Side-chain changes in a minibinder against a bacteriocin immunity protein

A phenylalanine at the end of a helix, next to a largely polar loop, distinguished this site on a bacteriocin immunity protein from Burkholderiaceae. The binder had 82 residues. All structures and effects described here were computed, and none was measured by experiment.

Target sequence: MNRDELIVLIGRMRESNYASDEEAENDIEILNRNVADPYAMDYIFQKEYEDMSLEEVVDKILSYRPIQL

Starting binder: GLYSEDFEVEDTLVKDGVETTVTAIVTFEDGEVIITITVDGKVVKVFTKFEGDSESEKARILVRKIAMHFVRRKLKEIEAQQ

Structure prediction before any mutation:
């Protein structure tokens, strides 16, 4: 999933206009499959980060490096 | 905003005979969603989800998933510290 696709996904998640439990679960699963950062949902939804633009959120998520051996 | 009933989600880690329970308590107040994380009943973190939802039922679906994510993340942090 590229940067532009993540911006669209995360924008949809921030809007939070889901019609069903399945729609919300699908987007969370897409995020979890494509993003390694365990704090991605914090940046999307926490009030602390509400002033970050979608681009800033995505760039922060993409900068995450898990422990590499 | 619409009012919703408060709820809890939780999960328990059992490792080497030691049981640790993490609970997320979700409260709805003044159009905000507050998620309080406890470890064995002790508050360790408070999150505030920003407003952005005029339809509380849809927000409730997503908030439950967010709360469970925080619970599981906290359990993983605790396990890694052992």
């Amino acid at each position: 999933m590229n940067r532009d696709e993540l911006i669209v996904l995360i924008g949809r998640m921030r809007e939070s206009n889901y019609a069903s439990d399945e729609e919300a679960e699908n987007d969370i699963e897409i995020l979890n499959r494509n993003v390694a950062d365990p704090y991605a949902m914090d940046y999307i939804f926490q009030k602390e980060y509400e002033d970050m633009s979608l681009e800033e959120v995505v760039d922060k998520i993409l900068s995450y490096r898990p422990i590499q051996l | 905003g619409l009012y919703s009933e408060d709820f809890e989600v939780e999960d328990t880690l059992v490792k080497d005979g030691v049981e640790t329970t993490v609970t997320a308590i979700v409260t709805f107040e003044d159009g905000e969603v507050i998620i309080t994380i406890t470890v064995d009943g002790k508050v360790v973190k408070v999150f505030t989800k920003f407003e952005g939802d005029s339809e509380s039922e849809k927000a409730r679906i997503l908030v439950r998933k967010i709360a469970m994510h925080f619970v599981r993340r906290k359990l993983k942090e605790i396990e890694a510290q052992q």

Each design was made by mutating the best binder so far, called the reference, and was compared with it. The first reference was the starting binder, which could not be placed reliably on the target.

Design 1. The predicted effect of F50→W and K58→R on binding was neutral. A larger ring in the binder's loop and a different positive side chain in its helix left the binding position uncertain, and neither was kept.

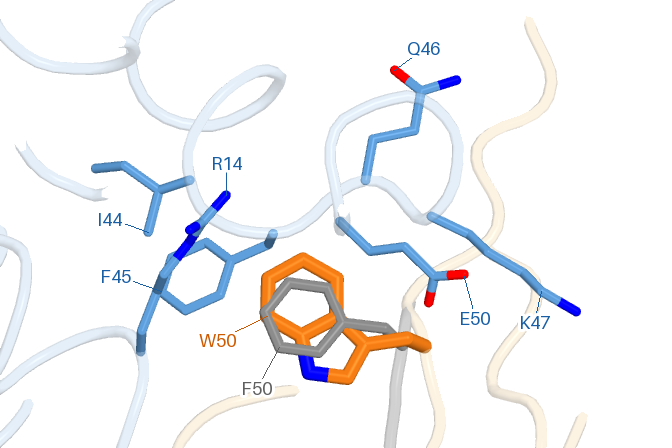
F50→W near target R14, F45 and E50, with the old side chain gray, the new one orange and target residues blue. Throughout, dashed lines are the polar contacts of just the one model drawn; the text counts only contacts that most of the models share.

Design 2. With F47→T, in the fourth strand, predicted binding worsened. A small polar side chain replaced an aromatic one, but neither version had a reliable interface to explain the loss. The binder retained F47.

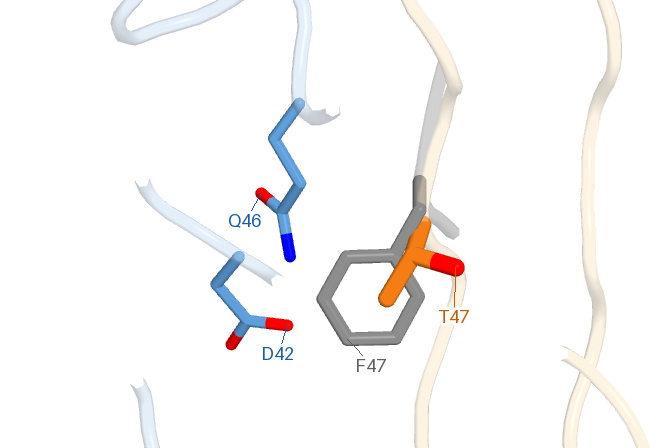
F47→T beside target D42 and Q46.

Design 3. Carrying K49→L and L62→A, the binder was predicted to bind more strongly than the reference. It now took a defined position, with loop residue L49 against target F45 and helix residue A62 just reaching target Y18 and A24. Leucine plausibly suited the ring better than charged lysine, and alanine may have relieved crowding, but their contributions were not separated. This became the reference.

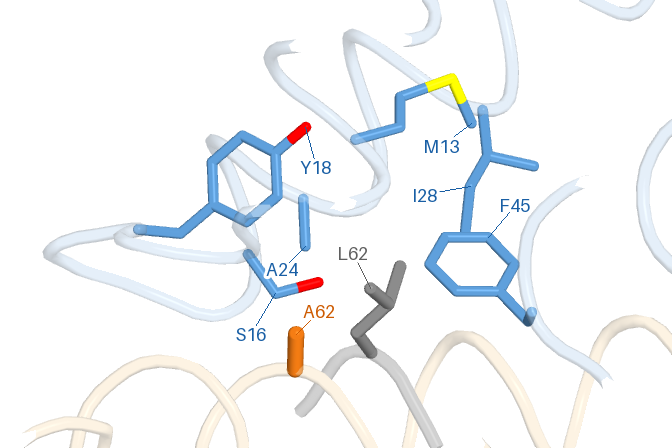
L62→A among target Y18, A24, I28 and F45.

Design 4. The computed effect of R64→H was neutral. The helical arginine had only grazed target D21, and histidine made no consistent contact, so little appeared to be lost. R64 stayed.

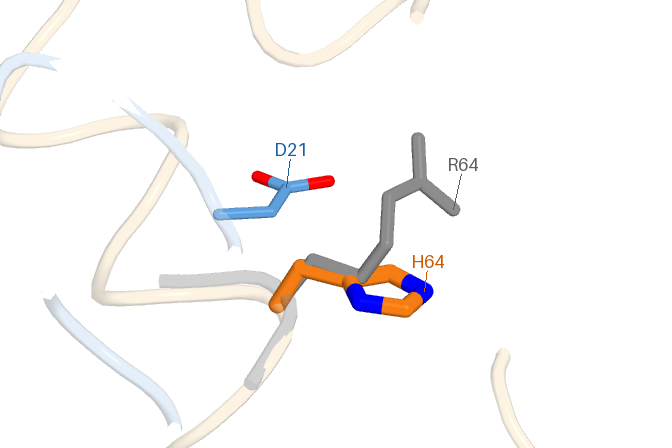
R64→H near target D21.

Design 5. After L49→I, modelled binding worsened. Both isomers lay against target F45, so the contacts did not explain the difference, although branching nearer the backbone may have fitted the loop less well. Leucine was retained.

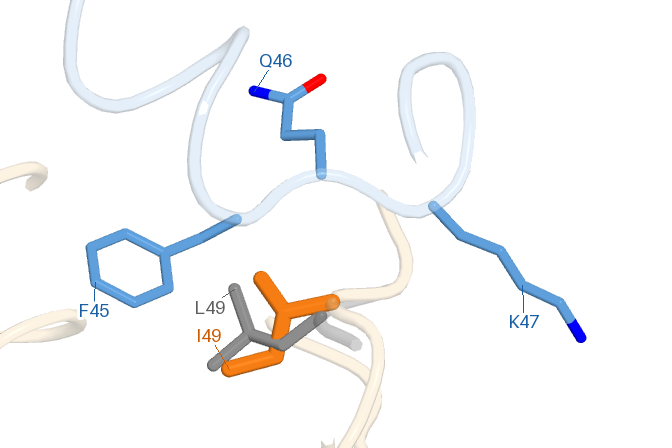
L49→I beside target F45, Q46 and K47.

Design 6. Carrying F50→P and A62→L, the binder was expected to be weaker. Binder F50 had rested against target R14, F45 and E50 and formed a backbone hydrogen bond with F45. Proline, which lacks an amide hydrogen, met only target K47. L62 reached target S16, Y18 and F45, while the salt bridge from binder K45 to target D42 disappeared. Loss of the loop's backbone bond was a plausible cause, though not an isolated one, and both mutations were dropped.

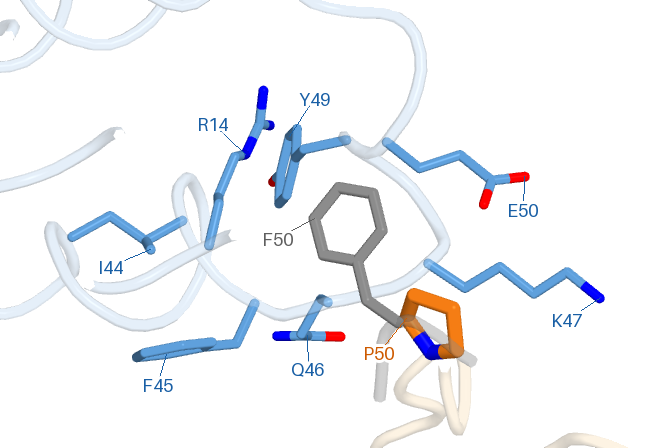
F50→P near target R14, F45, K47 and E50.

Design 7. The effect of K58→G on predicted binding was neutral. Lysine had leaned on target N17 and Y18, whereas glycine only brushed that loop, suggesting that the long side chain contributed little. The reference was unchanged.

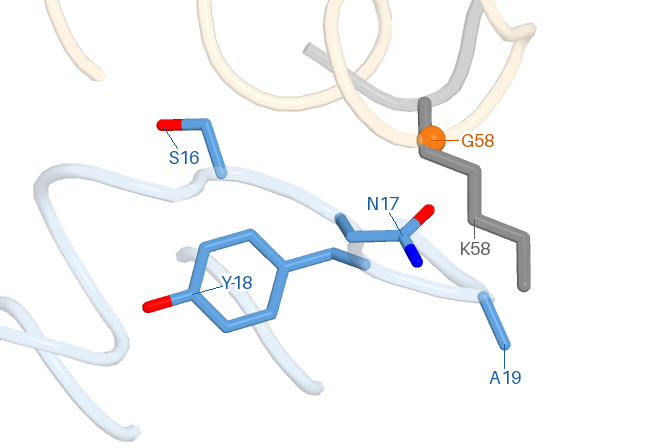
K58→G beside target S16, N17, Y18 and A19.

Design 8. When I61→K and A67→M entered the helix, computed binding worsened. Isoleucine had covered target S20 and D21, but lysine scarcely reached D21 despite its opposite charge, and methionine only skimmed target F45. Salt bridges from binder K45 and K65 to target D42 and E25 were also lost, perhaps outweighing new packing on target Q46 and K47. Neither mutation was kept.

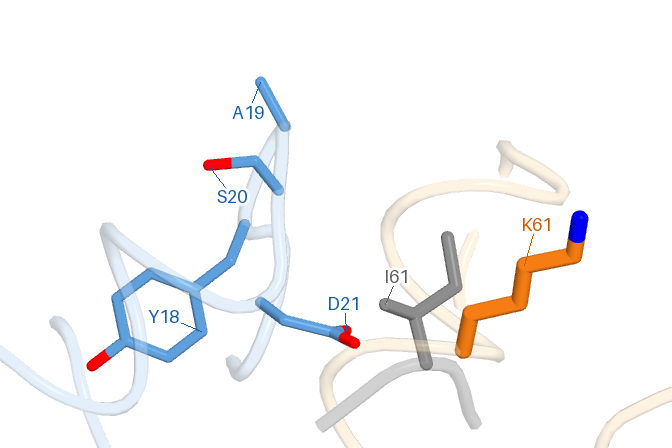
I61→K near target S20 and D21.

Design 9. Carrying F70→Y, the binder was predicted to be far stronger. The helical phenylalanine had simply rested on target M41 and D42. Tyrosine formed hydrogen bonds to the backbone of target D42 and the side chains of D42 and Q46. Its added hydroxyl apparently suited this polar patch well enough to outweigh the loss of binder K45's salt bridge with D42. This became the reference.

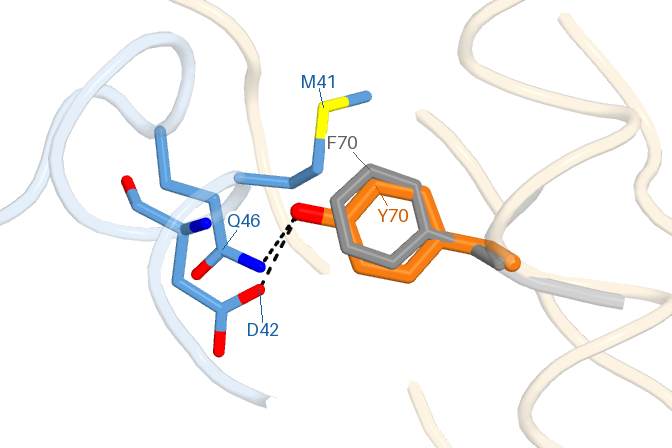
F70→Y beside target M41, D42 and Q46.

Design 10. The predicted effect of F47→L and L49→Y was severely detrimental. Binder F47 and L49 had lain against target Q46 and F45, respectively, and without them the binder could no longer be placed reliably. Either the loss of the strand's ring or a bulkier, more polar loop residue could have been responsible. Both mutations were discarded.

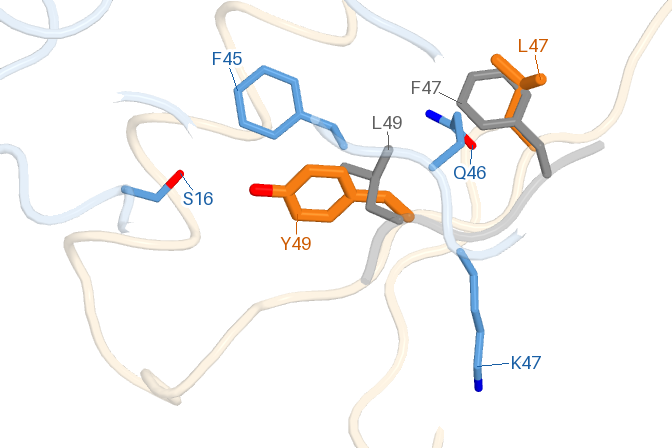
F47→L and L49→Y near target F45, Q46 and K47.

Design 11. With E32→D and I61→T, modelled binding held. The shorter acid in the third strand preserved the salt bridge to target K47, and threonine, branched like isoleucine, still met target S20 and D21. The reference stood.

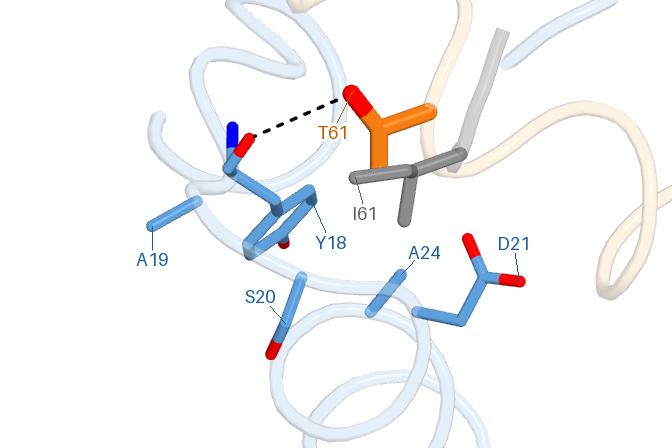
I61→T near target S20, D21 and A24.

Design 12. Carrying K58→H, the binder was expected to bind much like the reference. Histidine gave up lysine's packing on target Y18 for glancing contact with target S16 and N17, again suggesting that this packing was dispensable. K58 remained.

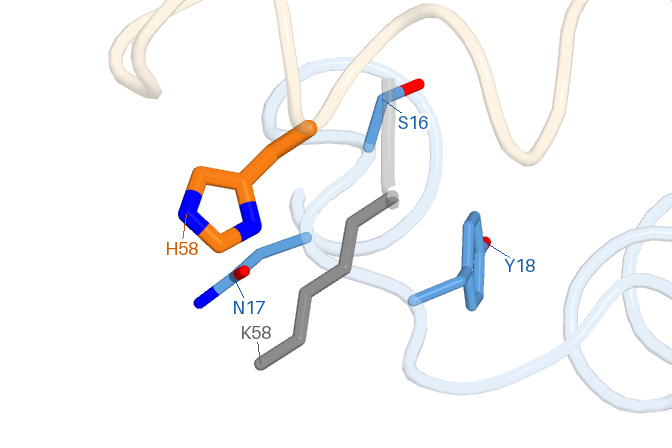
K58→H beside target S16, N17 and Y18.

Design 13. The computed effect of T48→E and I61→V was neutral. Glutamate kept the fourth strand's backbone hydrogen bond with target K47 and added a salt bridge to it, while valine preserved contact with target S20 and D21. The new charge pair may have added little because binder E32 already engaged that lysine. Neither mutation was adopted.

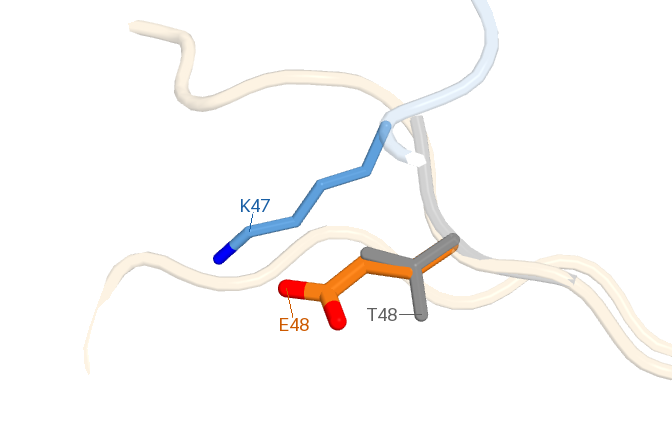
T48→E beside target K47.

Design 14. Following L49→F and A62→M, predicted binding worsened. Both larger side chains touched more of the target, F49 adding Q46 and M62 extending to I28 and F45. However, binder Y70 lost its hydrogen bond to the backbone of target D42, suggesting that the extra bulk shifted the helix. The pair was dropped.

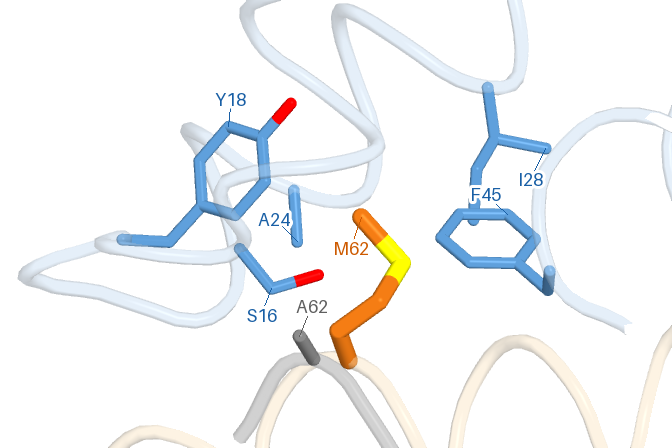
A62→M among target Y18, A24, I28 and F45.

Design 15. Carrying F50→M, the binder was predicted to be stronger. Methionine kept the packing on target R14, F45 and E50 and the backbone bond with F45, and it also reached target I44. Its flexible chain probably fitted this surface better than a rigid ring. Binder R64 meanwhile gained a salt bridge to target D21. This became the reference.

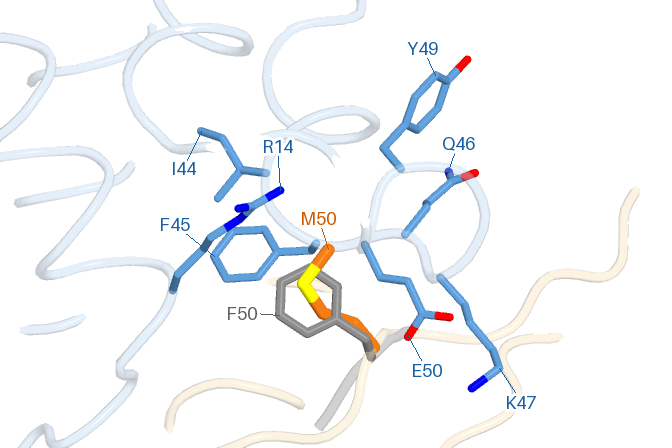
F50→M among target R14, I44, F45 and E50.

Design 16. The modelled effect of I66→R and Y70→G was severely detrimental. No reliable binding position remained. Arginine put a charge where the helical isoleucine had met the nonpolar target residues M41 and F45, and glycine removed the side chain that had bonded to target D42 and Q46. Either might have sufficed, and neither was kept.

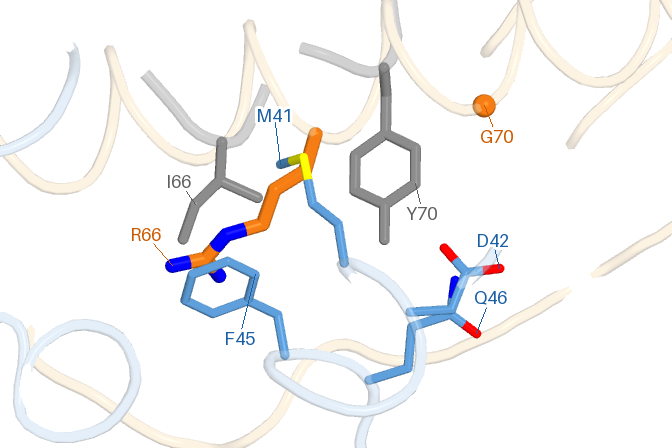
I66→R and Y70→G near target M41, D42, F45 and Q46.

Design 17. With K58→L, computed binding worsened. Leucine still met target Y18 and added A19, but binder R64 lost its salt bridge to target D21 and binder K65 its packing on target A24. Since glycine and histidine had been tolerated in earlier references, leucine's branched, nonpolar shape was a likelier cause than the missing charge. Lysine stayed.

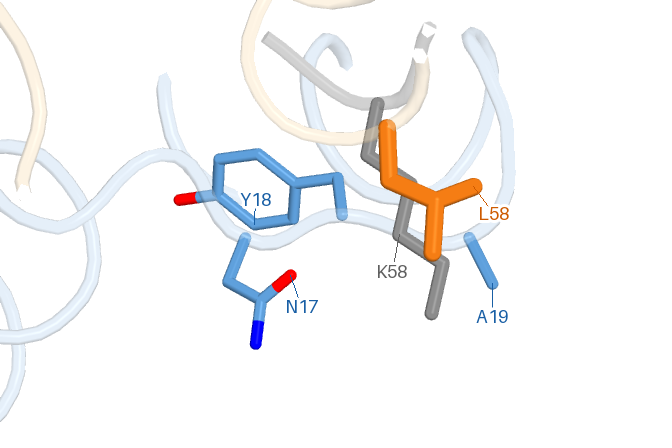
K58→L beside target N17, Y18 and A19.

Design 18. Carrying I61→N and K65→P, the binder was expected to be stronger. Where isoleucine had only packed against target S20 and D21, asparagine's amide hydrogen-bonded to the backbone of target Y18 and A19. Proline kept lysine's contact with target D21, A24 and E25 but gave up the E25 salt bridge, and binder R64 lost its bridge to D21. Binder D53 gained backbone bonds with target R14 and E15. Proline may have adjusted the helix to permit this fit, but neither mutation was tested alone. Both were kept.

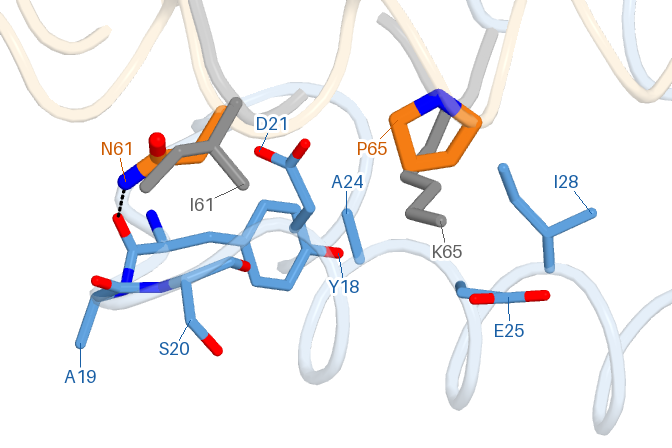
I61→N and K65→P near target Y18, A19, D21, A24 and E25.

Design 18 was the best overall and was predicted to bind far better than the starting binder. It carried K49→L, F50→M, I61→N, L62→A, K65→P and F70→Y.

Final binder: GLYSEDFEVEDTLVKDGVETTVTAIVTFEDGEVIITITVDGKVVKVFTLMEGDSESEKARNAVRPIAMHYVRRKLKEIEAQQ

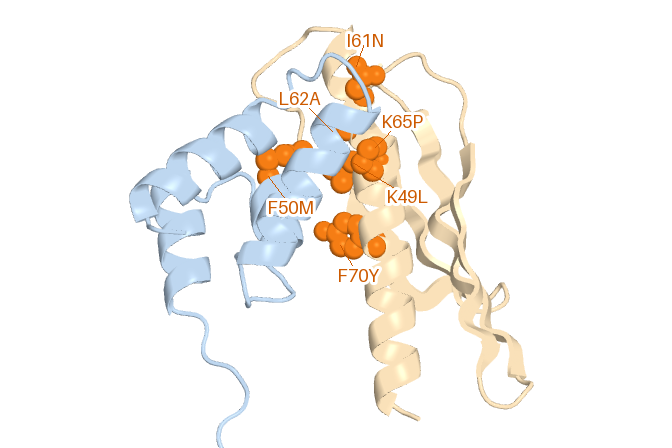
The final complex, with the target pale blue, the binder pale orange and side chains that differ from the start as orange spheres.

The predictions favored nonpolar side chains around target F45, surrounded by hydrogen bonds. On the binder, this meant leucine at 49, flexible methionine at 50 and the original isoleucine at 66, with phenylalanine retained at 47 against target Q46. Tyrosine at 70, bonding to target D42 and Q46, gave the largest gain traceable to a single mutation. Small alanine at 62, asparagine at 61 and proline at 65 were also favored, though only as members of pairs. The backbone at binder positions 48, 50, 53, 54 and 59 bonded to the target's backbone in the final model.

The predictions disfavored isoleucine at binder position 49, threonine at 47 and leucine at the otherwise tolerant 58. They also went against combinations that put a ring at 49, bulk at 62, proline at 50, positive charge at 61 or 66, or glycine at 70. Overall, they favored a close fit and well-placed hydrogen bonds over extra bulk or additional salt bridges.